Student: The target is a Holliday junction resolvase from Caudoviricetes, possibly just one domain of it: MFLICLDPSLNSYGYAIFDIRNKPKLLNYGHINNNHFETKDEGKKLIHLEMFLSTLRQNYFPHKVVKEEWVNQAGLSGYKLALVHGITNKVFAFSEVEELNNKSFKKDFTGNGSASKEDVENEVKKYSKRIWHKNKELNFLTDDASDSVGIGIHWLVQNEYLPKL

The starting minibinder is: SLFELAFDPDLTYSEFKRRVRETVRNILVNEFGFDEDDDEFDDFVDLFTRSMILSFMGSFGDKAEEFLDELLDEDN

A model of the two together, with the target as the first chain:
């Protein structure tokens, strides 16, 4: 079984993929990048998100999804995030999906409910020797990729695939 | 699958791009109902192929730098 770990965002949508059939193995991680689309091209950004997420769903089967919980917030940012979670829910409508609260995740994973992205990245790096990776070290092109890997490691620790470090 | 290509040591950028482009084309036609005969169709395929390639870069490790350089050279 695979674990698909998601950190939803309109412009930099974090993802990480673990193979959990035996010892957990980080297979892939990154972000879905919409930064070269202009603000007016929101519809194209959503098409790209759906396209990439559908590719994840199809290529990693059977799977479980774990993602950051959407927290309702006011204004344009809340509206855009609701659209992103809507696309996510559509693509994974028939999947087993678990949501993690951001504060609880950060508190349990780093010891600080207000942890920075750097704090999450540093915690993730403690696990690098326990999860095989094909390059010399984990390369986080954006902080959203480190959060997605962190979400996955946190879930793996909670579910006894990994010891807490 | 596209993600399994990251483990192929012989994978070239041209072959990766070809596989991504094929995937994008199929999705646009079969899932979004685009008309392949539309004069703008190939422009949409190129746009989303670029976006998808950029989104895979984290998956390639050392190859990511090589593929990113090739992607940027196409813009010149």
């Amino acid at each position: 079984m695979f674990l698909i770990c998601l950190d939803p965002s309109l412009n930099s949508y974090g993802y990480a993929i673990f193979d959990i059939r035996n010892k957990p193995k980080l297979l892939n991680y990154g972000h879905i990048n919409n930064n070269h689309f202009e603000t007016k091209d929101e519809g194209k950004k959503l098409i790209h998100l759906e396209m990439f997420l559908s590719t994840l769903r199809q290529n990693y089967f059977p799977h479980k999804v774990v993602k950051e919980e959407w927290v309702n917030q006011a204004g344009l940012s809340g509206y855009k995030l609701a659209l992103v979670h809507g696309i996510t829910n559509k693509v994974f409508a028939f999947s087993e999906v678990e949501e993690l609260n951001n504060k609880s995740f950060k508190k349990d994973f780093t010891g600080n409910g207000s942890a920075s992205k750097e704090d999450v990245e540093n915690e993730v790096k403690k696990y690098s020797k326990r999860i095989w990776h094909k390059n010399k070290e984990l390369n986080f092109l954006t902080d959203d990729a480190s959060d997605s890997v962190g979400i996955g490691i946190h879930w793996l620790v909670q579910n006894e695939y990994l010891p807490k470090l | 699958s596209l993600f399994e290509l990251a483990f192929d040591p012989d994978l070239t950028y041209s072959e990766f791009k070809r596989r991504v482009r094929e995937t994008v084309r199929n999705i646009l036609v079969n899932e979004f109902g685009f008309d392949e005969d539309d004069d703008e169709f190939d422009d949409f395929v190129d746009l989303f192929t670029r976006s998808m390639i950029l989104s895979f870069m984290g998956s390639f490790g050392d190859k990511a730098e090589e593929f990113l350089d090739e992607l940027l050279d196409e813009d010149n």

How does it sit?

Tutor: Every complex here is a model, and every binding outcome is a prediction, not a measurement. Three binder helices meet the target. The first lays F3 against target F52, T55, L56, N59 and Y60. The second gathers V24, I27 and L28 around target M51. The third runs from target F37 and H48 toward the strands carrying Y15 and N28.

Student: True or false: M to S at position 57 costs the binder some binding.

Tutor: False; it is predicted to gain. In the third helix, M57 only grazes target L141, whereas serine hydrogen-bonds to target D143. A small hydroxyl seems more useful beside that acid than a long, greasy chain. S57 joins the running best.

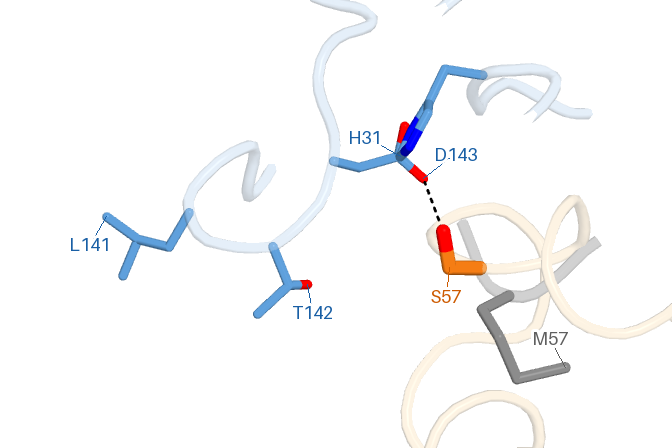
M to S at position 57 near target L141 and D143, with the old side chain gray, the new one orange and target residues blue. Each close-up shows one of several predicted models, with close polar atoms joined by dashes; the text counts only contacts that most of the models share.

Student: Does binding get worse or better with F to Y at position 56?

Tutor: Worse, most likely. F56 rests against target F52; tyrosine loses that contact and just brushes target Y15, while binder F3 leaves target T55. The added hydroxyl may be unwelcome in this nonpolar spot, so F56 stays.

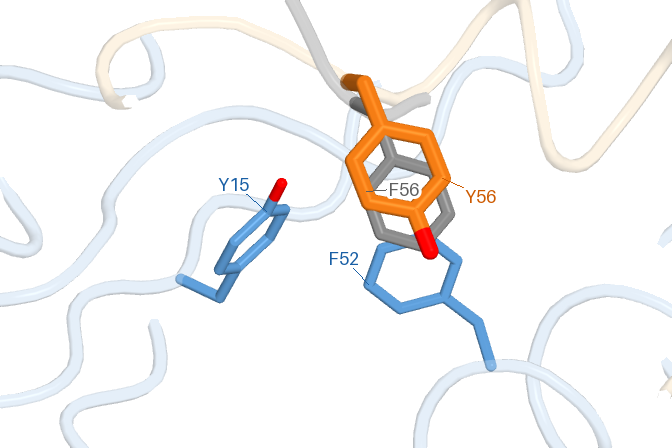
F to Y at position 56, with target Y15 and F52.

Student: Is S to A at position 55 predicted to give the better binder?

Tutor: No, a comparable one. Serine lies against target I32 and F52, with hydrogen bonds to Y15 and the N33 backbone. Alanine meets target F52 and T55 in a different pose, so the tie does not show that those bonds are dispensable in the original one. S55 stays.

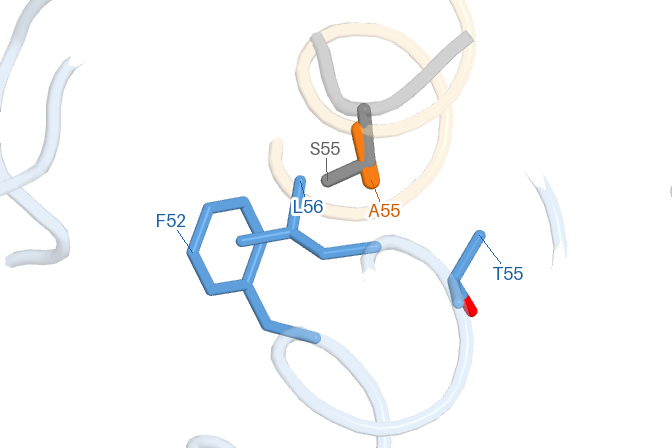
S to A at position 55, with the old binder laid onto the new pose beside target F52, T55 and L56.

Student: Does F to H at position 3 loosen the binder's hold?

Tutor: No, the predicted hold is about the same. Histidine keeps phenylalanine's contacts with target F52, T55, L56, N59 and Y60, and adds hydrogen bonds to N28, T55 and N59. Those may only repay the cost of burying a more polar ring. F3 remains.

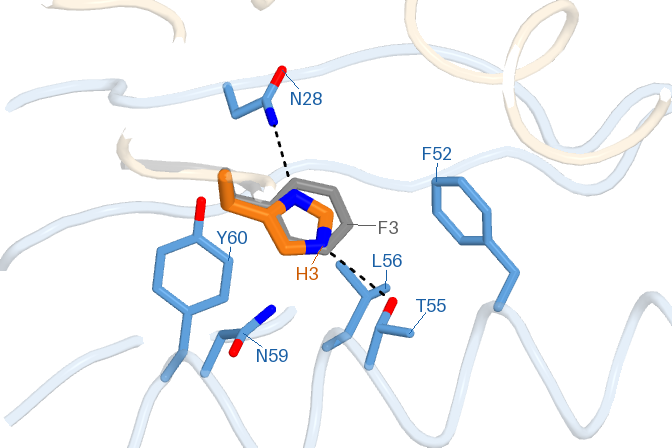
F to H at position 3, among target N28, F52, T55, L56, N59 and Y60.

Student: What happens with G to D at position 58?

Tutor: Binding probably improves. Glycine offers just a backbone hydrogen bond to target D143. Aspartate instead sits against target G30 and hydrogen-bonds to both the side chain and backbone of H31. Gripping that strand apparently outweighs losing the bond from binder S55 to target Y15. D58 is carried forward with S57.

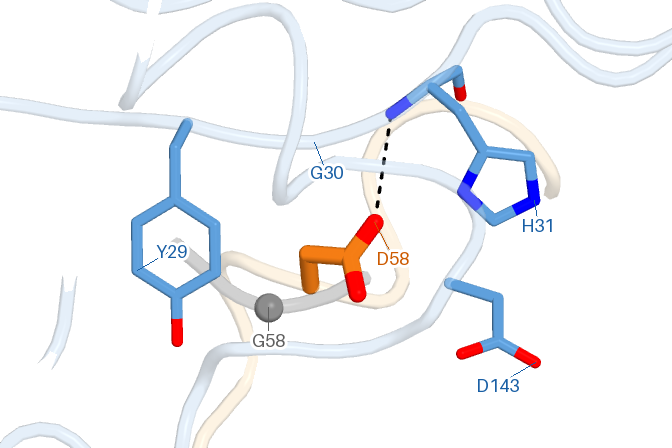
G to D at position 58, with target G30, H31 and D143.

Student: What is the net effect of F to I at position 32?

Tutor: A predicted loss. In the second helix, F32 covers target I47 and E50, while the shorter isoleucine only skims them and M51. Polar contacts appear elsewhere, including a salt bridge from binder E31 to target R57, but binder D58 loses its bond to the target H31 backbone. The ring's reach seems to matter.

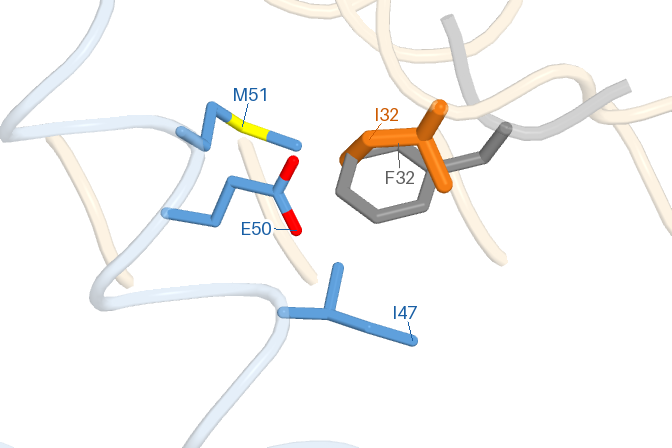
F to I at position 32, with target I47, E50 and M51.

Student: True or false: F to D at position 7 costs some binding.

Tutor: True, according to the prediction. In the running best, this first-helix ring leans on target N28. Aspartate gives that up and hardly reaches target K134, forming no salt bridge. A nearby opposite charge seems a poor substitute for a broad contact.

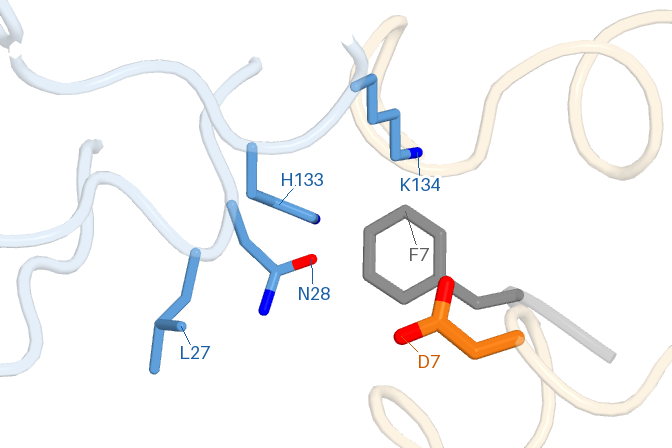
F to D at position 7, with target N28 and K134.

Student: Is binding worse or better with F to L at position 48?

Tutor: Most likely worse. From the third helix, F48 spans target F37, K44, I47, H48 and M51; leucine retains only H48. Binder F44 picks up target K44 and I47, apparently without making up the difference. This hollow seems to need size as well as nonpolar character.

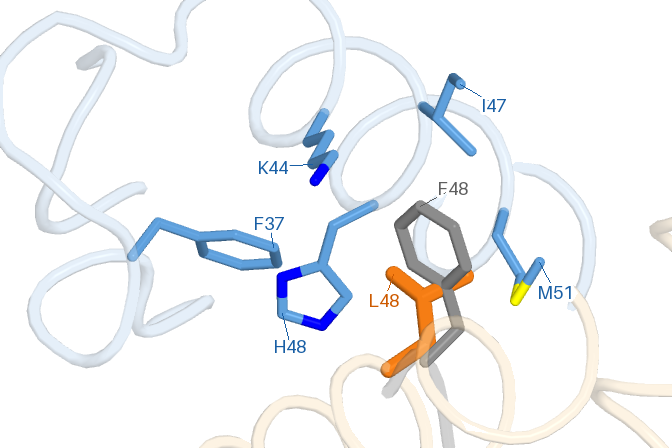
F to L at position 48, among target F37, K44, I47, H48 and M51.

Student: Is V to F at position 24 predicted to bind better?

Tutor: No, far worse. Both residues touch target M51, so the ring finds no new partner. Meanwhile binder L47 loses target K44, binder M52 loses target H48, and binder S51 loses its backbone bond to that histidine. Extra bulk on the second helix may push the third out of place.

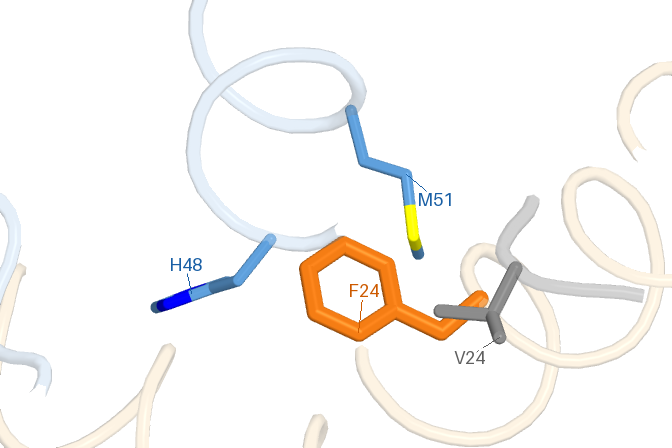
V to F at position 24, with target H48 and M51.

Student: Does L to E at position 2 weaken the hold?

Tutor: Yes, the predicted hold is greatly reduced. L2 has no consistent target contact, and glutamate scarcely touches target N59. Yet neighboring binder F3 loses target T55, L56 and Y60. Leucine may help position the first helix, which would make it important without being at the interface.

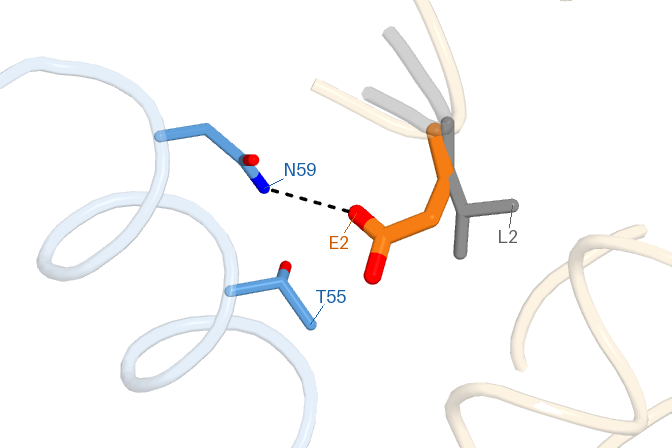
L to E at position 2, near target T55 and N59.

Student: What happens when the binder carries S to W at position 55?

Tutor: Binding probably deteriorates sharply. Serine fits against target I32 and F52 and bonds to the N33 backbone. With tryptophan, no reliable pose emerges, so its contacts are unknown. Since alanine is tolerated, albeit in another pose, lack of room is a plausible cause.

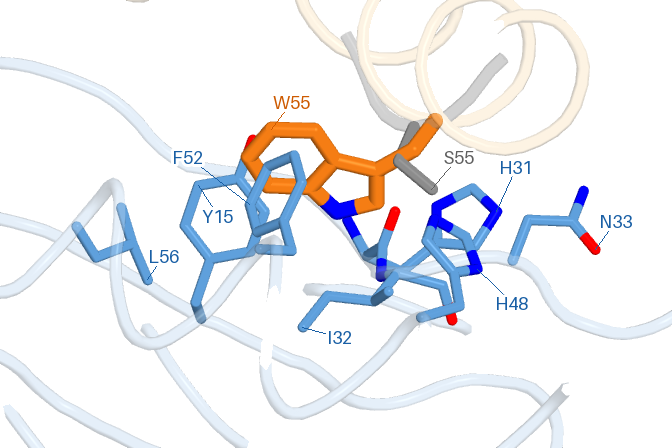
S to W at position 55, with the variant laid onto the earlier pose beside target I32, N33 and F52.

Student: What is the net effect of S to D at position 59?

Tutor: A large predicted loss. S59, in the third helix, hydrogen-bonds to target N28. Aspartate loses this bond and rests on target Y29, while binder F60 moves against N28. A carboxylate cannot donate a hydrogen bond as a hydroxyl does, and its charge may be poorly accommodated here.

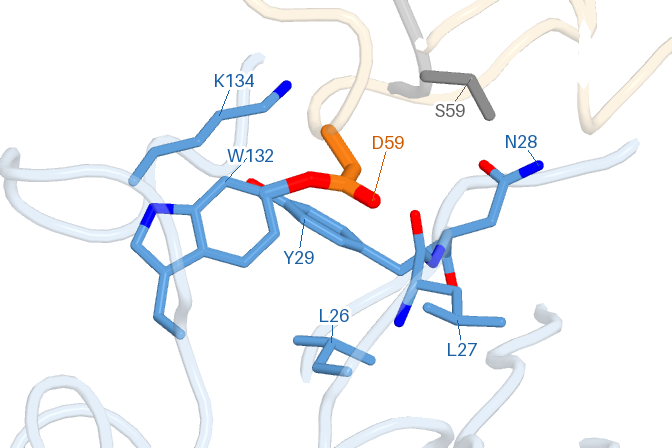
S to D at position 59, with the old binder laid onto the new pose beside target N28 and Y29.

Student: True or false: S to T at position 59 costs some binding.

Tutor: True, binding is expected to fall, though less than with aspartate. Threonine still touches target N28 but bonds to target Y15 instead. Binder F7 loses N28, and binder D58 loses its bond to the target H31 backbone. Both replacements forfeit serine's hydrogen bond, suggesting that its exact fit matters.

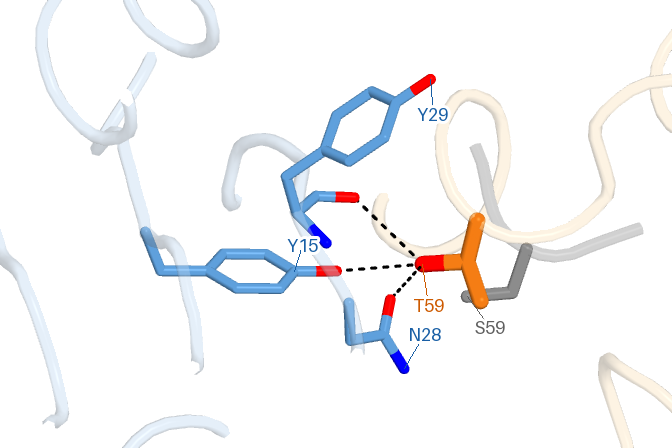
S to T at position 59, with target Y15, N28 and Y29.

Student: Worse or better with L to E at position 47?

Tutor: Worse, most likely. Like leucine, glutamate lies against target F37 and K44, and it adds a salt bridge to K44. The local contacts therefore don't explain the result. Placing a charge beside an aromatic ring may be costly, and binder D58 again loses its bond to the target H31 backbone.

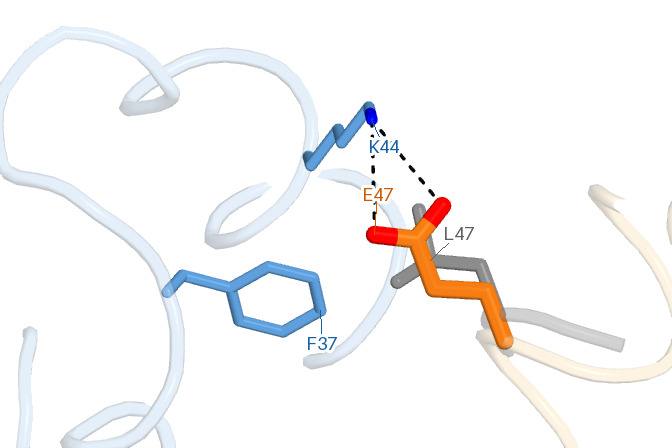
L to E at position 47, with target F37 and K44.

Student: Is F to M at position 3 predicted to be the better binder?

Tutor: No, it is predicted to be much worse. Methionine keeps target N59 and Y60 but loses F52, T55 and L56. Binder F7 also leaves target N28, and binder D58 loses both bonds to target H31. Since histidine serves about as well as phenylalanine, a flat ring seems more important here than greasiness.

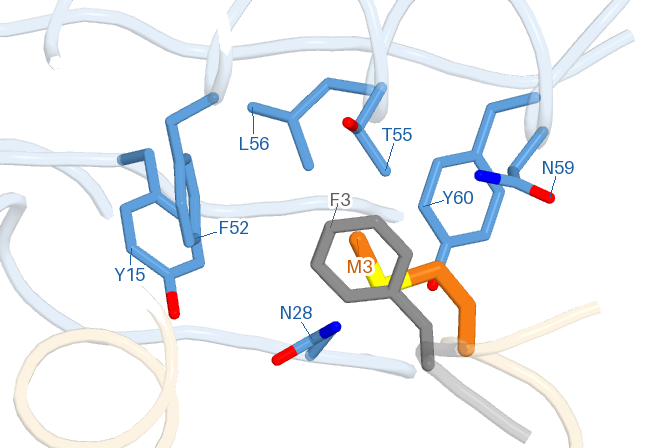
F to M at position 3, among target F52, T55, L56, N59 and Y60.

Student: Does A to V at position 6 reduce the hold?

Tutor: No, the modeled hold becomes firmer. Alanine has no lasting target contact, and valine only brushes target N28. However, backbone hydrogen bonds form from binder F3 to target N28 and from binder S55 to target Y15. The extra bulk may help seat the first helix. V6 joins the running best.

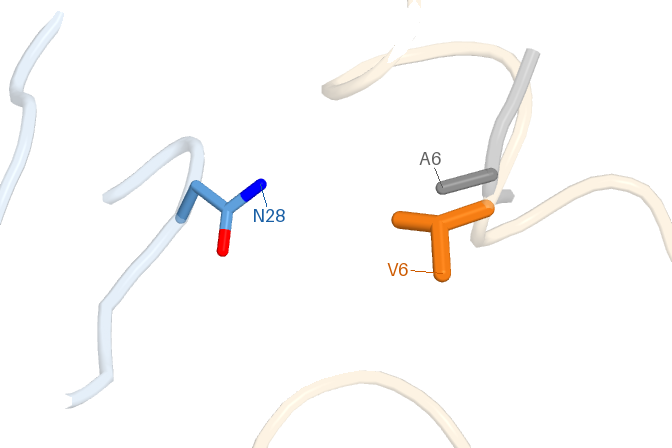
A to V at position 6, beside target N28.

Student: Which design is best overall?

Tutor: The one carrying V6, S57 and D58: SLFELVFDPDLTYSEFKRRVRETVRNILVNEFGFDEDDDEFDDFVDLFTRSMILSFSDSFGDKAEEFLDELLDEDN

It is predicted to bind far better than the start, with a confidently modeled interface, although the bond from binder S57 to target D143 no longer appears.

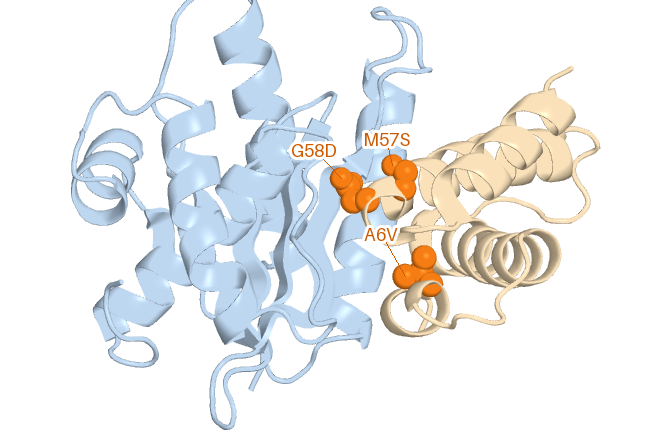
The final complex, with the target pale blue, the binder pale orange and side chains that differ from the start as orange spheres.

Student: So what does this target want from a binder?

Tutor: The predictions favor rings against its helices: phenylalanine or histidine at binder position 3, and phenylalanine at 32, 48 and 56. Around them, they favor compact valine at 24 and leucine at 2 and 47. Near the target's strands, they favor valine at 6, phenylalanine at 7, a small residue at 55, serine at 57 and 59, and aspartate at 58 to engage target H31.

They disfavor shrinking or removing the rings, adding a hydroxyl at 56, crowding 24 or 55, branching at 59, and placing acids at 2, 7, 47 or 59. In these models, a new polar contact is no assurance of a gain, especially when neighboring contacts slip.